User: The surface my nanobody covers on a phage protein is a patch of loops, strand and helix, with several cysteines, a tryptophan and some acidic side chains.

The target sequence is: MKNRLDCAIHVLEHDVAGTCMSYHEAGRLIKERVADVCGLKITAEEADDLLGQAIEKTEMFLCDSCSWWCEAHEHSFNDYDVCRDCSGEDEDE

The starting binder is: EVQLLESGGGEVQPGGSLRLSCAASGFTLSFFYMHWYRQAPGKQREWVSTIRGNDITDYASSVKGRFTISRDNAKNTLYLQMSSLRAEDTAVYYCAKQEKHAPRNYEPDYWGQGTLVTVKP

Co-folded model of the target and the binder:
Amino acid sequence: MKNRLDCAIHVLEHDVAGTCMSYHEAGRLIKERVADVCGLKITAEEADDLLGQAIEKTEMFLCDSCSWWCEAHEHSFNDYDVCRDCSGEDEDE
Amino acid sequence: EVQLLESGGGEVQPGGSLRLSCAASGFTLSFFYMHWYRQAPGKQREWVSTIRGNDITDYASSVKGRFTISRDNAKNTLYLQMSSLRAEDTAVYYCAKQEKHAPRNYEPDYWGQGTLVTVKP
Repeated sequence: MKNRLDCAIHVLEHDVAGTCMSYHEAGRLIKERVADVCGLKITAEEADDLLGQAIEKTEMFLCDSCSWWCEAHEHSFNDYDVCRDCSGEDEDE
Repeated sequence: EVQLLESGGGEVQPGGSLRLSCAASGFTLSFFYMHWYRQAPGKQREWVSTIRGNDITDYASSVKGRFTISRDNAKNTLYLQMSSLRAEDTAVYYCAKQEKHAPRNYEPDYWGQGTLVTVKP
């Protein structure tokens, strides 16, 4: 699992961040990366599980308002499911 | 290298229809906000329509109900289906890609060359 999860984290940080791709598209990229880099064929369901694990590890999120993949520090103070740009709030000190 | 190539423009009578295409290369079209803009002679470029990564579409009020934005991911191509065309729709139409995260204001980063649509009076 560690090699597969490392591949999934790499995909999130380097291929998914800064895009508005869907969860399905992110899962598909993870499936492809694991096959290409780790030499392991996994199912789409297994790729979706790895995506969930990678999201938990990185705390990246897909903003519910703008559909951008954002980094952990971009969470809105008042609504954790959206980014601060969409809520229009300033960052607290 | 990002490239956007519009096609499908031409002359059409009022009430007519055209479909514009924008072939994208150098990126996966569905990963970004994609837009159509237009510019009539002597006017500022105006937003027409947007398709977002989750397939949510937006339209300017002047075209809503008449224009449909869509895409074909297998061909990496964006479309604008225009119907019930009017003289005021005469413009150069531009395909645009937005890479910058600016969800409250659309701010395209890359533009095509444009394709001319002329609606005869």

How should I read the comparisons between variants?

Reply: All structures and effects on binding are computed from a model's assessment of the interface, not measured. Numbering runs sequentially along each chain and follows no antibody scheme.

User: What does Phe31Met do in the binder's CDR1?

Reply: Predicted affinity is lower than for the starting design. Phe31 rests against the target's Thr19, Met21 and Glu25, and its backbone hydrogen-bonds to that of Cys20. With methionine, the binder cannot be placed reliably. A flexible chain may be a poor substitute for a flat ring here, even though both are hydrophobic.

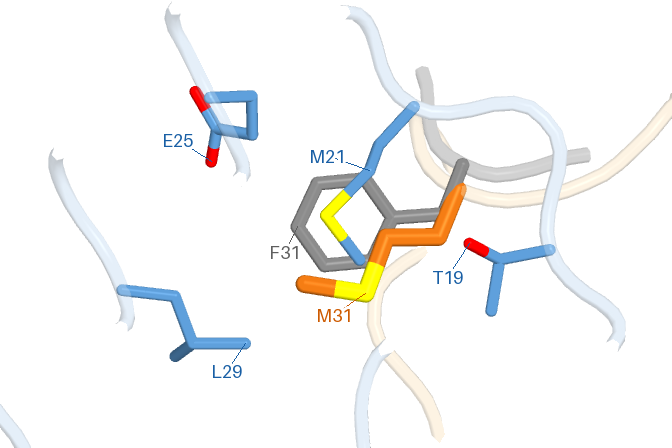
Phe31Met is shown with the old side chain in gray, the new one in orange, and target Thr19, Met21, Glu25 and Leu29 in blue. Only one of the repeated predictions is pictured each time, with dashes for its possible hydrogen bonds; a bond that most other predictions lack is treated as absent in the text.

User: What about His101Lys + Arg104His in CDR3?

Reply: Predicted affinity is about the same, so the start remains the best design so far. Lys101 keeps the histidine's packing against target Cys66, Trp68 and Cys83 and adds salt bridges to Glu74 and Asp85. However, His104 only grazes Asp85, where arginine packs and hydrogen-bonds to the backbone. The binder's Asn54 also loses its bond to target Ser67, and Pro103 its packing on Cys66. Gains and losses plausibly cancel.

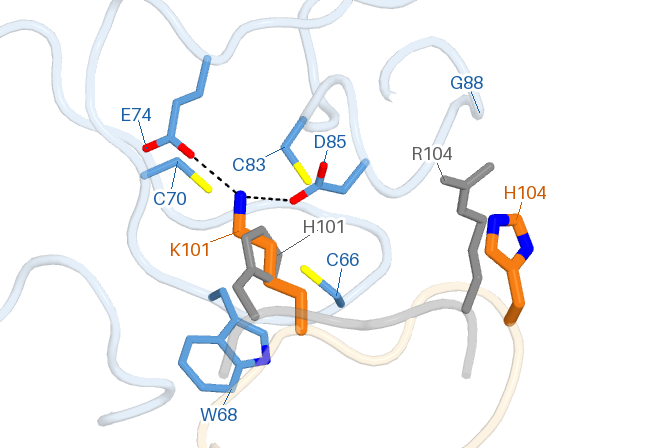
His101Lys + Arg104His appears among target residues including Cys66, Trp68, Glu74, Cys83 and Asp85.

User: How does Tyr33Ile fare in CDR1?

Reply: It makes a poorer predicted binder. Tyr33 lies against target Cys20 and Trp68 and hydrogen-bonds to the backbone of Cys66. Isoleucine has neither the ring nor the hydroxyl, which may be why the variant finds no dependable pose.

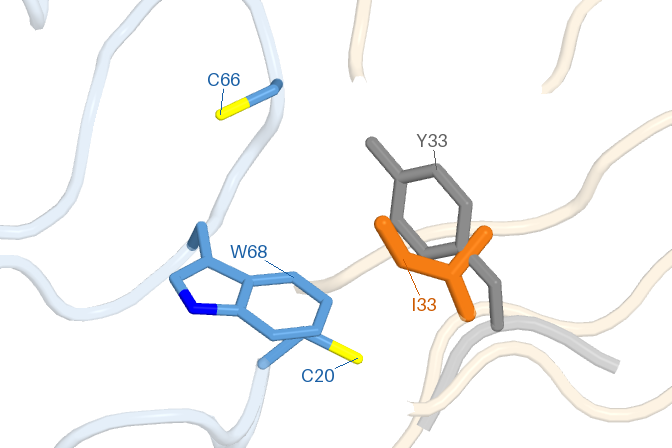
Tyr33Ile is drawn beside target Cys20, Cys66 and Trp68.

User: And its neighbor, with Phe32Leu?

Reply: This replacement lowers predicted affinity. Phe32 only brushes target Gly18, Thr19 and Cys20, and the leucine variant's placement is uncertain, so the contacts do not explain the loss. The ring might help shape CDR1.

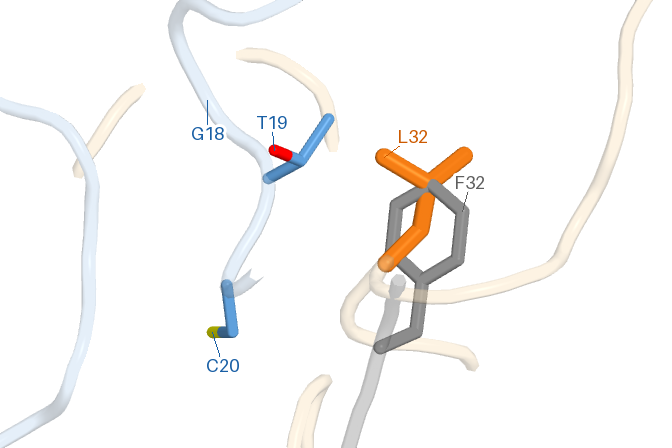
Phe32Leu is shown near target Gly18, Thr19 and Cys20.

User: What happens with Tyr33Phe?

Reply: Predicted affinity is lower, and no convincing pose emerges. Phenylalanine keeps a ring that could meet target Cys20 and Trp68, but lacks the hydroxyl. That suggests the tyrosine's hydrogen bond to the Cys66 backbone matters in addition to its packing.

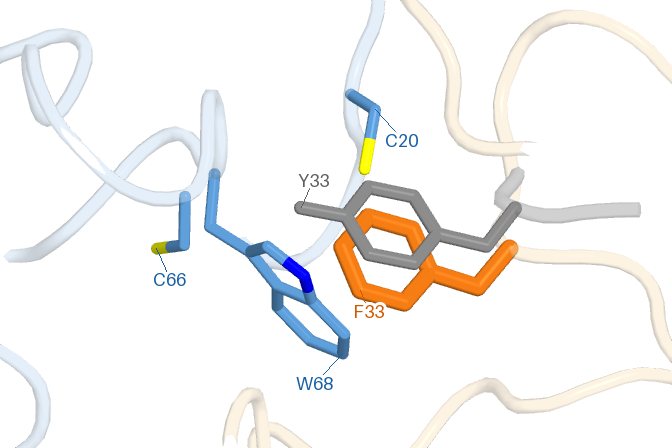
Target Cys20, Cys66 and Trp68 accompany Tyr33Phe.

User: What comes of Ser30Thr + Tyr33Arg?

Reply: The pair gives a poorer predicted binder. In CDR1, Ser30 makes only glancing contact with target Cys20 and Glu25, while Tyr33 supplies both packing and a hydrogen bond. The new contacts are too uncertain to read, and this round cannot divide the blame.

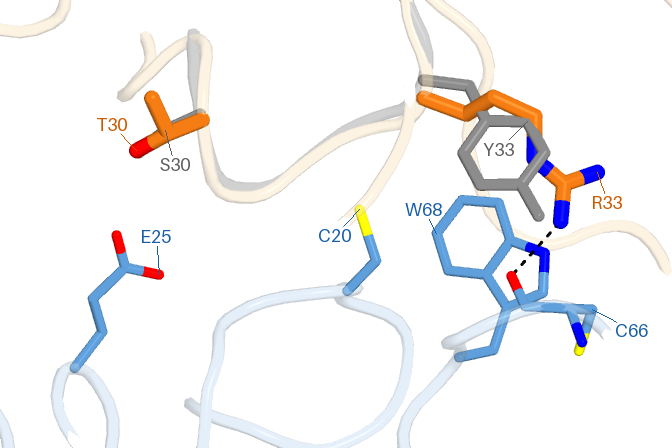
Ser30Thr + Tyr33Arg is shown with target Cys20, Glu25, Cys66 and Trp68.

User: And Tyr33Arg alone?

Reply: Predicted affinity is again lower than at the start, so this replacement does harm without Ser30Thr. The binder has no settled position. Arginine can donate hydrogen bonds, but its long, charged chain probably cannot reproduce the ring's fit against target Cys20 and Trp68.

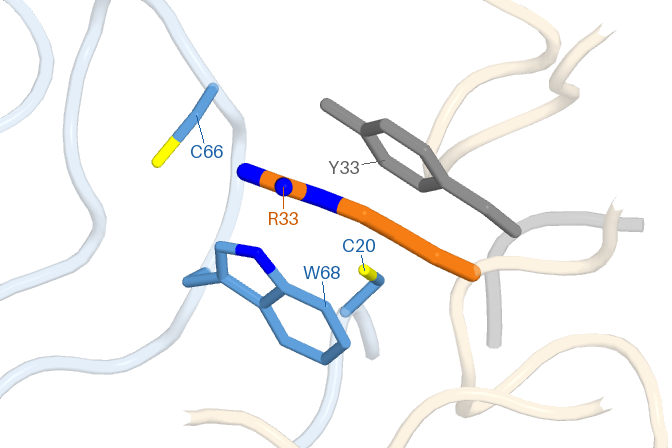
Tyr33Arg appears next to target Cys20, Cys66 and Trp68.

User: How does Phe31Lys compare?

Reply: It is a poorer predicted binder, and the start stays the best design so far. Lysine could in principle pair with target Glu25, but no trustworthy pose supports that. As with methionine, the likely cost is the ring's packing against Thr19, Met21 and Glu25.

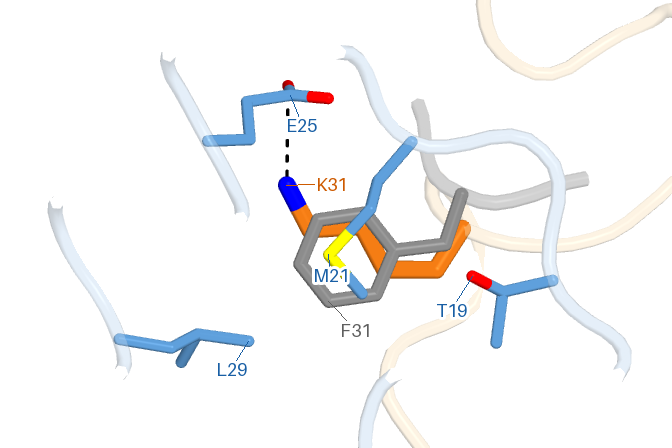
Phe31Lys is drawn with target Thr19, Met21, Glu25 and Leu29.

User: What does Ala102Ser do in CDR3?

Reply: Predicted affinity is higher, making this the best design so far. Alanine and serine alike only skim target Trp68, and the binder's Phe31 loses its packing on Thr19, so the contacts do not account for the gain. A more polar side chain may simply suit this part of the loop. Ser102 is carried forward.

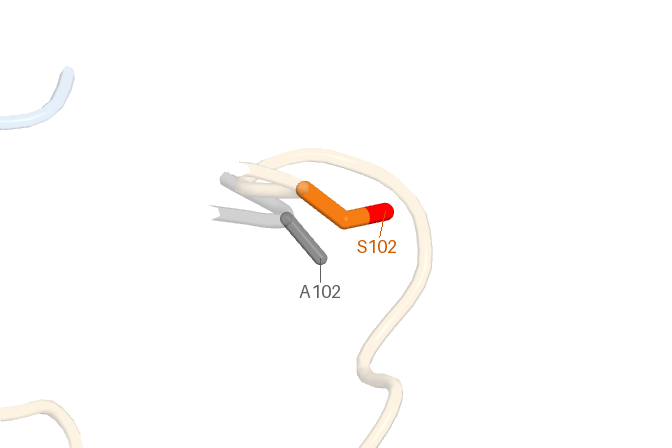
Ala102Ser is shown with no target residue close enough to draw.

User: What about Tyr33Asn + Glu99Ile?

Reply: Against the Ser102 design, predicted affinity is far lower, and the complex has no reliable arrangement. Asparagine is polar but probably too short to stand in for tyrosine at target Cys20, Cys66 and Trp68. Glu99, in the binder's CDR3, hardly meets Trp68, but its replacement is not tested alone and may contribute.

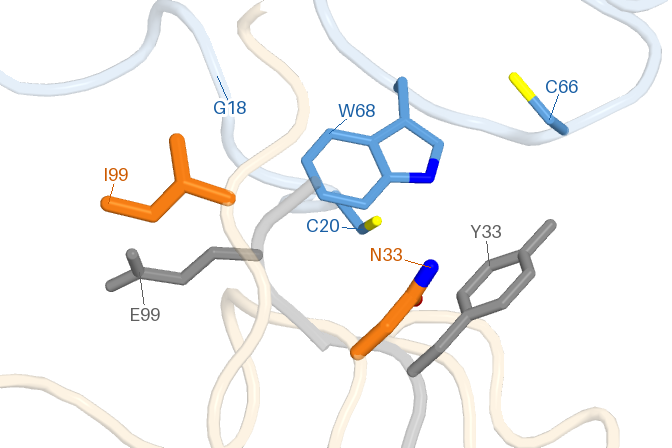
Tyr33Asn + Glu99Ile appears with target Gly18, Cys20, Cys66 and Trp68.

User: How does Phe31Met + Arg104Phe turn out?

Reply: The result is a much poorer predicted binder, whose placement is unresolved. It gives up the ring that lies on target Met21 and Glu25, along with the arginine that hydrogen-bonds to the Asp85 backbone. Phe31Met is already unfavorable alone in the starting design, and disturbing CDR3 as well may compound the damage.

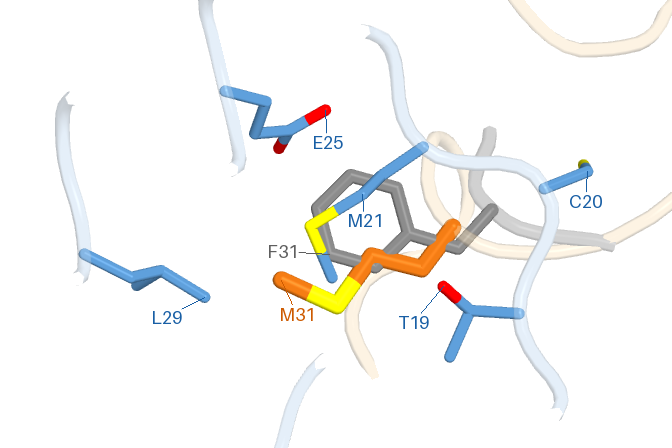
Phe31Met is shown beside target Thr19, Cys20, Met21, Glu25 and Leu29.

User: And Ser102Tyr?

Reply: Predicted affinity is lower, so serine stays. Serine has only faint contact with target Trp68, and the tyrosine variant cannot be positioned with confidence, leaving the cause unclear. A broad, rigid ring may fit this loop badly.

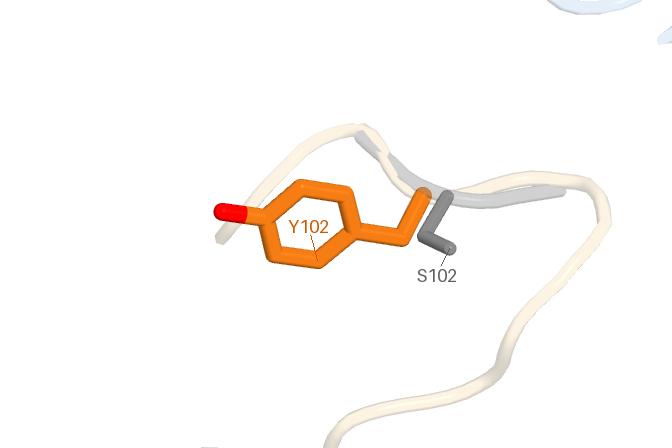
Ser102Tyr appears without target residues, as none is near enough.

User: What does Asn54Asp do in CDR2?

Reply: It yields a better predicted binder and joins Ser102 in the best design so far. Aspartate keeps asparagine's hydrogen bond to target Ser67 and also packs against that residue, while the binder's Arg52 gains packing on Cys66. A carboxylate of nearly the same shape may be a better acceptor for the serine hydroxyl.

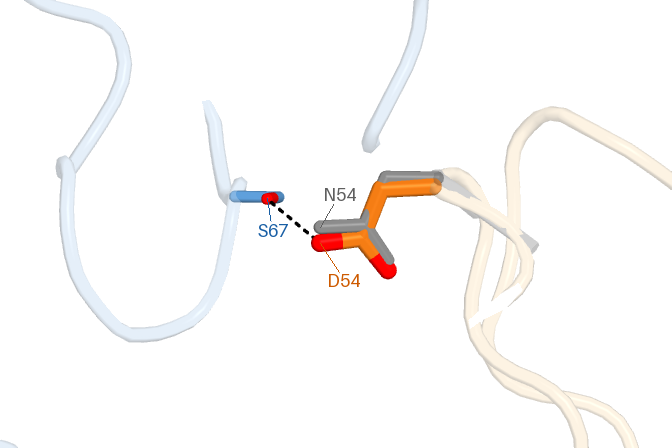
Asn54Asp is drawn with target Ser67.

User: What about Gly53Arg, right beside it?

Reply: Here predicted affinity is lower, and glycine is kept. Gly53 scarcely reaches target Cys20, whereas arginine hydrogen-bonds to its backbone and lies along Cys20, Met21 and Ser22. Yet the binder's Asp54 loses both its bond and its packing with Ser67. The added contacts apparently fail to repay that loss, or the loss of glycine's backbone freedom.

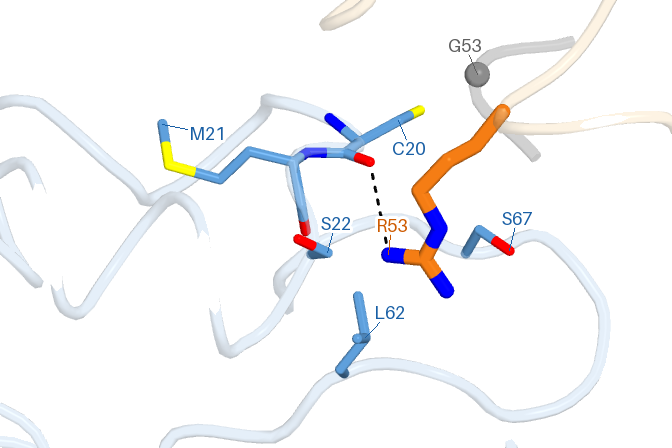
Gly53Arg is shown among target Cys20, Met21, Ser22, Leu62 and Ser67.

User: How does Arg52Ile + Ser102Arg fare?

Reply: Predicted affinity is higher, and both replacements enter the best design so far. In CDR2, Arg52 hydrogen-bonds to target Ser67 and the Ser65 backbone and rests on Cys66, whereas Ile52 packs against Cys20. Arg102 forms a salt bridge with target Asp85, which serine cannot do.

The binder also shifts. Its Phe31 regains target Thr19, Phe32 settles against Trp68, and Tyr33 hydrogen-bonds to Trp68 while leaving Cys20. Asp54 loses its contacts with Ser67. The new charge pair plausibly helps, but this round cannot credit either replacement alone.

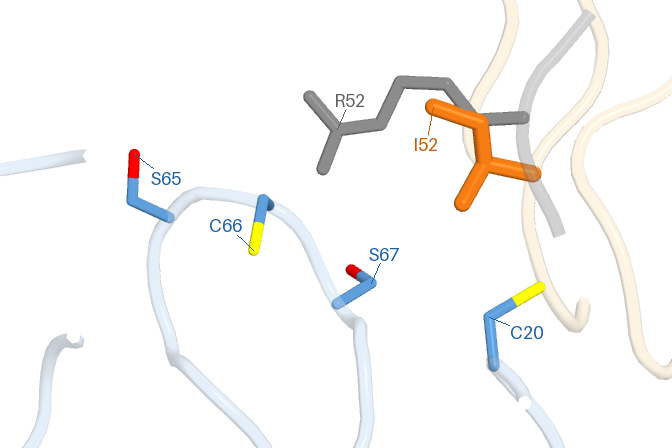
Arg52Ile appears with target Cys20, Ser65, Cys66 and Ser67.

User: What happens with Pro103Gly in CDR3?

Reply: That makes a far poorer predicted binder, so proline stays. Proline only grazes target Asp85, and glycine's contacts are similarly slight. The larger changes lie elsewhere: the binder's Lys100 loses its packing on target Gly18 and Trp68 and its hydrogen bond to the Trp69 backbone. New packing of Tyr33 on target Cys20, and of His101 on Cys66 and Trp68, does not compensate. Proline's rigidity probably holds the loop so that Lys100 can engage.

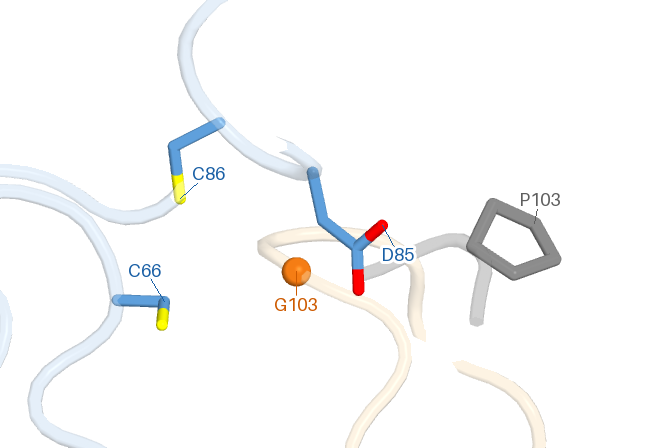
Pro103Gly is shown near target Cys66, Asp85 and Cys86, with the old binder laid onto the new pose.

User: And Arg102Ser?

Reply: Predicted affinity is far lower, and arginine is retained. The salt bridge to target Asp85 disappears, and serine makes no lasting contact. The binder also loses Phe32's packing and Tyr33's hydrogen bond with Trp68, as well as Lys100's packing on Gly18, although Tyr33 picks up Cys20 and His101 picks up Trp68 and Cys83. Because Ile52 remains, this round isolates Arg102 as important in this design, perhaps because its salt bridge anchors the shifted pose.

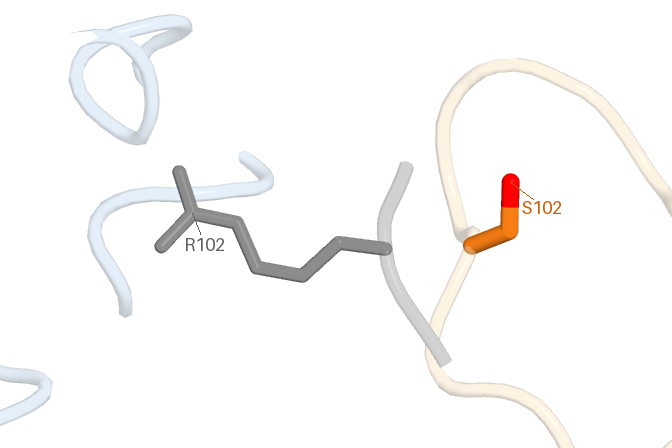
Arg102Ser is shown with the old binder laid onto the new pose and no target residue close enough to draw.

User: Which design ranks best overall?

Reply: The one carrying Arg52Ile + Asn54Asp + Ala102Arg relative to the start. It is a far better predicted binder than the starting design, with moderate confidence in the modelled interface.

Its sequence is: EVQLLESGGGEVQPGGSLRLSCAASGFTLSFFYMHWYRQAPGKQREWVSTIIGDDITDYASSVKGRFTISRDNAKNTLYLQMSSLRAEDTAVYYCAKQEKHRPRNYEPDYWGQGTLVTVKP

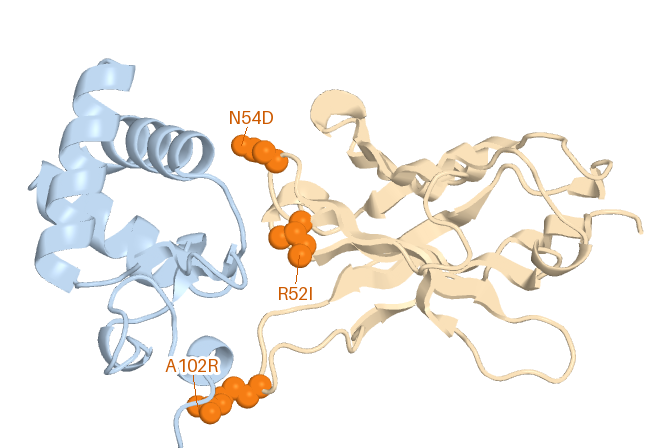
The whole final complex shows the target in pale blue and the binder in pale orange, with side chains that differ from the start as orange spheres.

User: What does this target want from a binder?

Reply: The predictions favor an aromatic CDR1. Phe31 covers target Thr19, Met21 and Glu25 while its backbone bonds to Cys20, and Phe32 meets Trp68. Tyr33 supplies both ring and hydroxyl, packing against Trp68 and hydrogen-bonding to it and to the Cys66 backbone.

In CDR3 they favor long, positive side chains facing the target's acids. Arg102 pairs with Asp85, while Lys100 and Arg104 pair with Glu74 and also pack against the surface. Pro103 appears to keep them in position. In CDR2, the best design has hydrophobic Ile52 against target Cys20, though its separate benefit is unproven, and Asp54, whose advantage is seen only before the pose shifts.

The predictions argue against removing the CDR1 rings or the Tyr33 hydroxyl, and against arginine at binder position 53, tyrosine at 102 or glycine at 103. They also warn against judging a side chain by its own contacts alone, since a replacement can gain some while its neighbors lose theirs.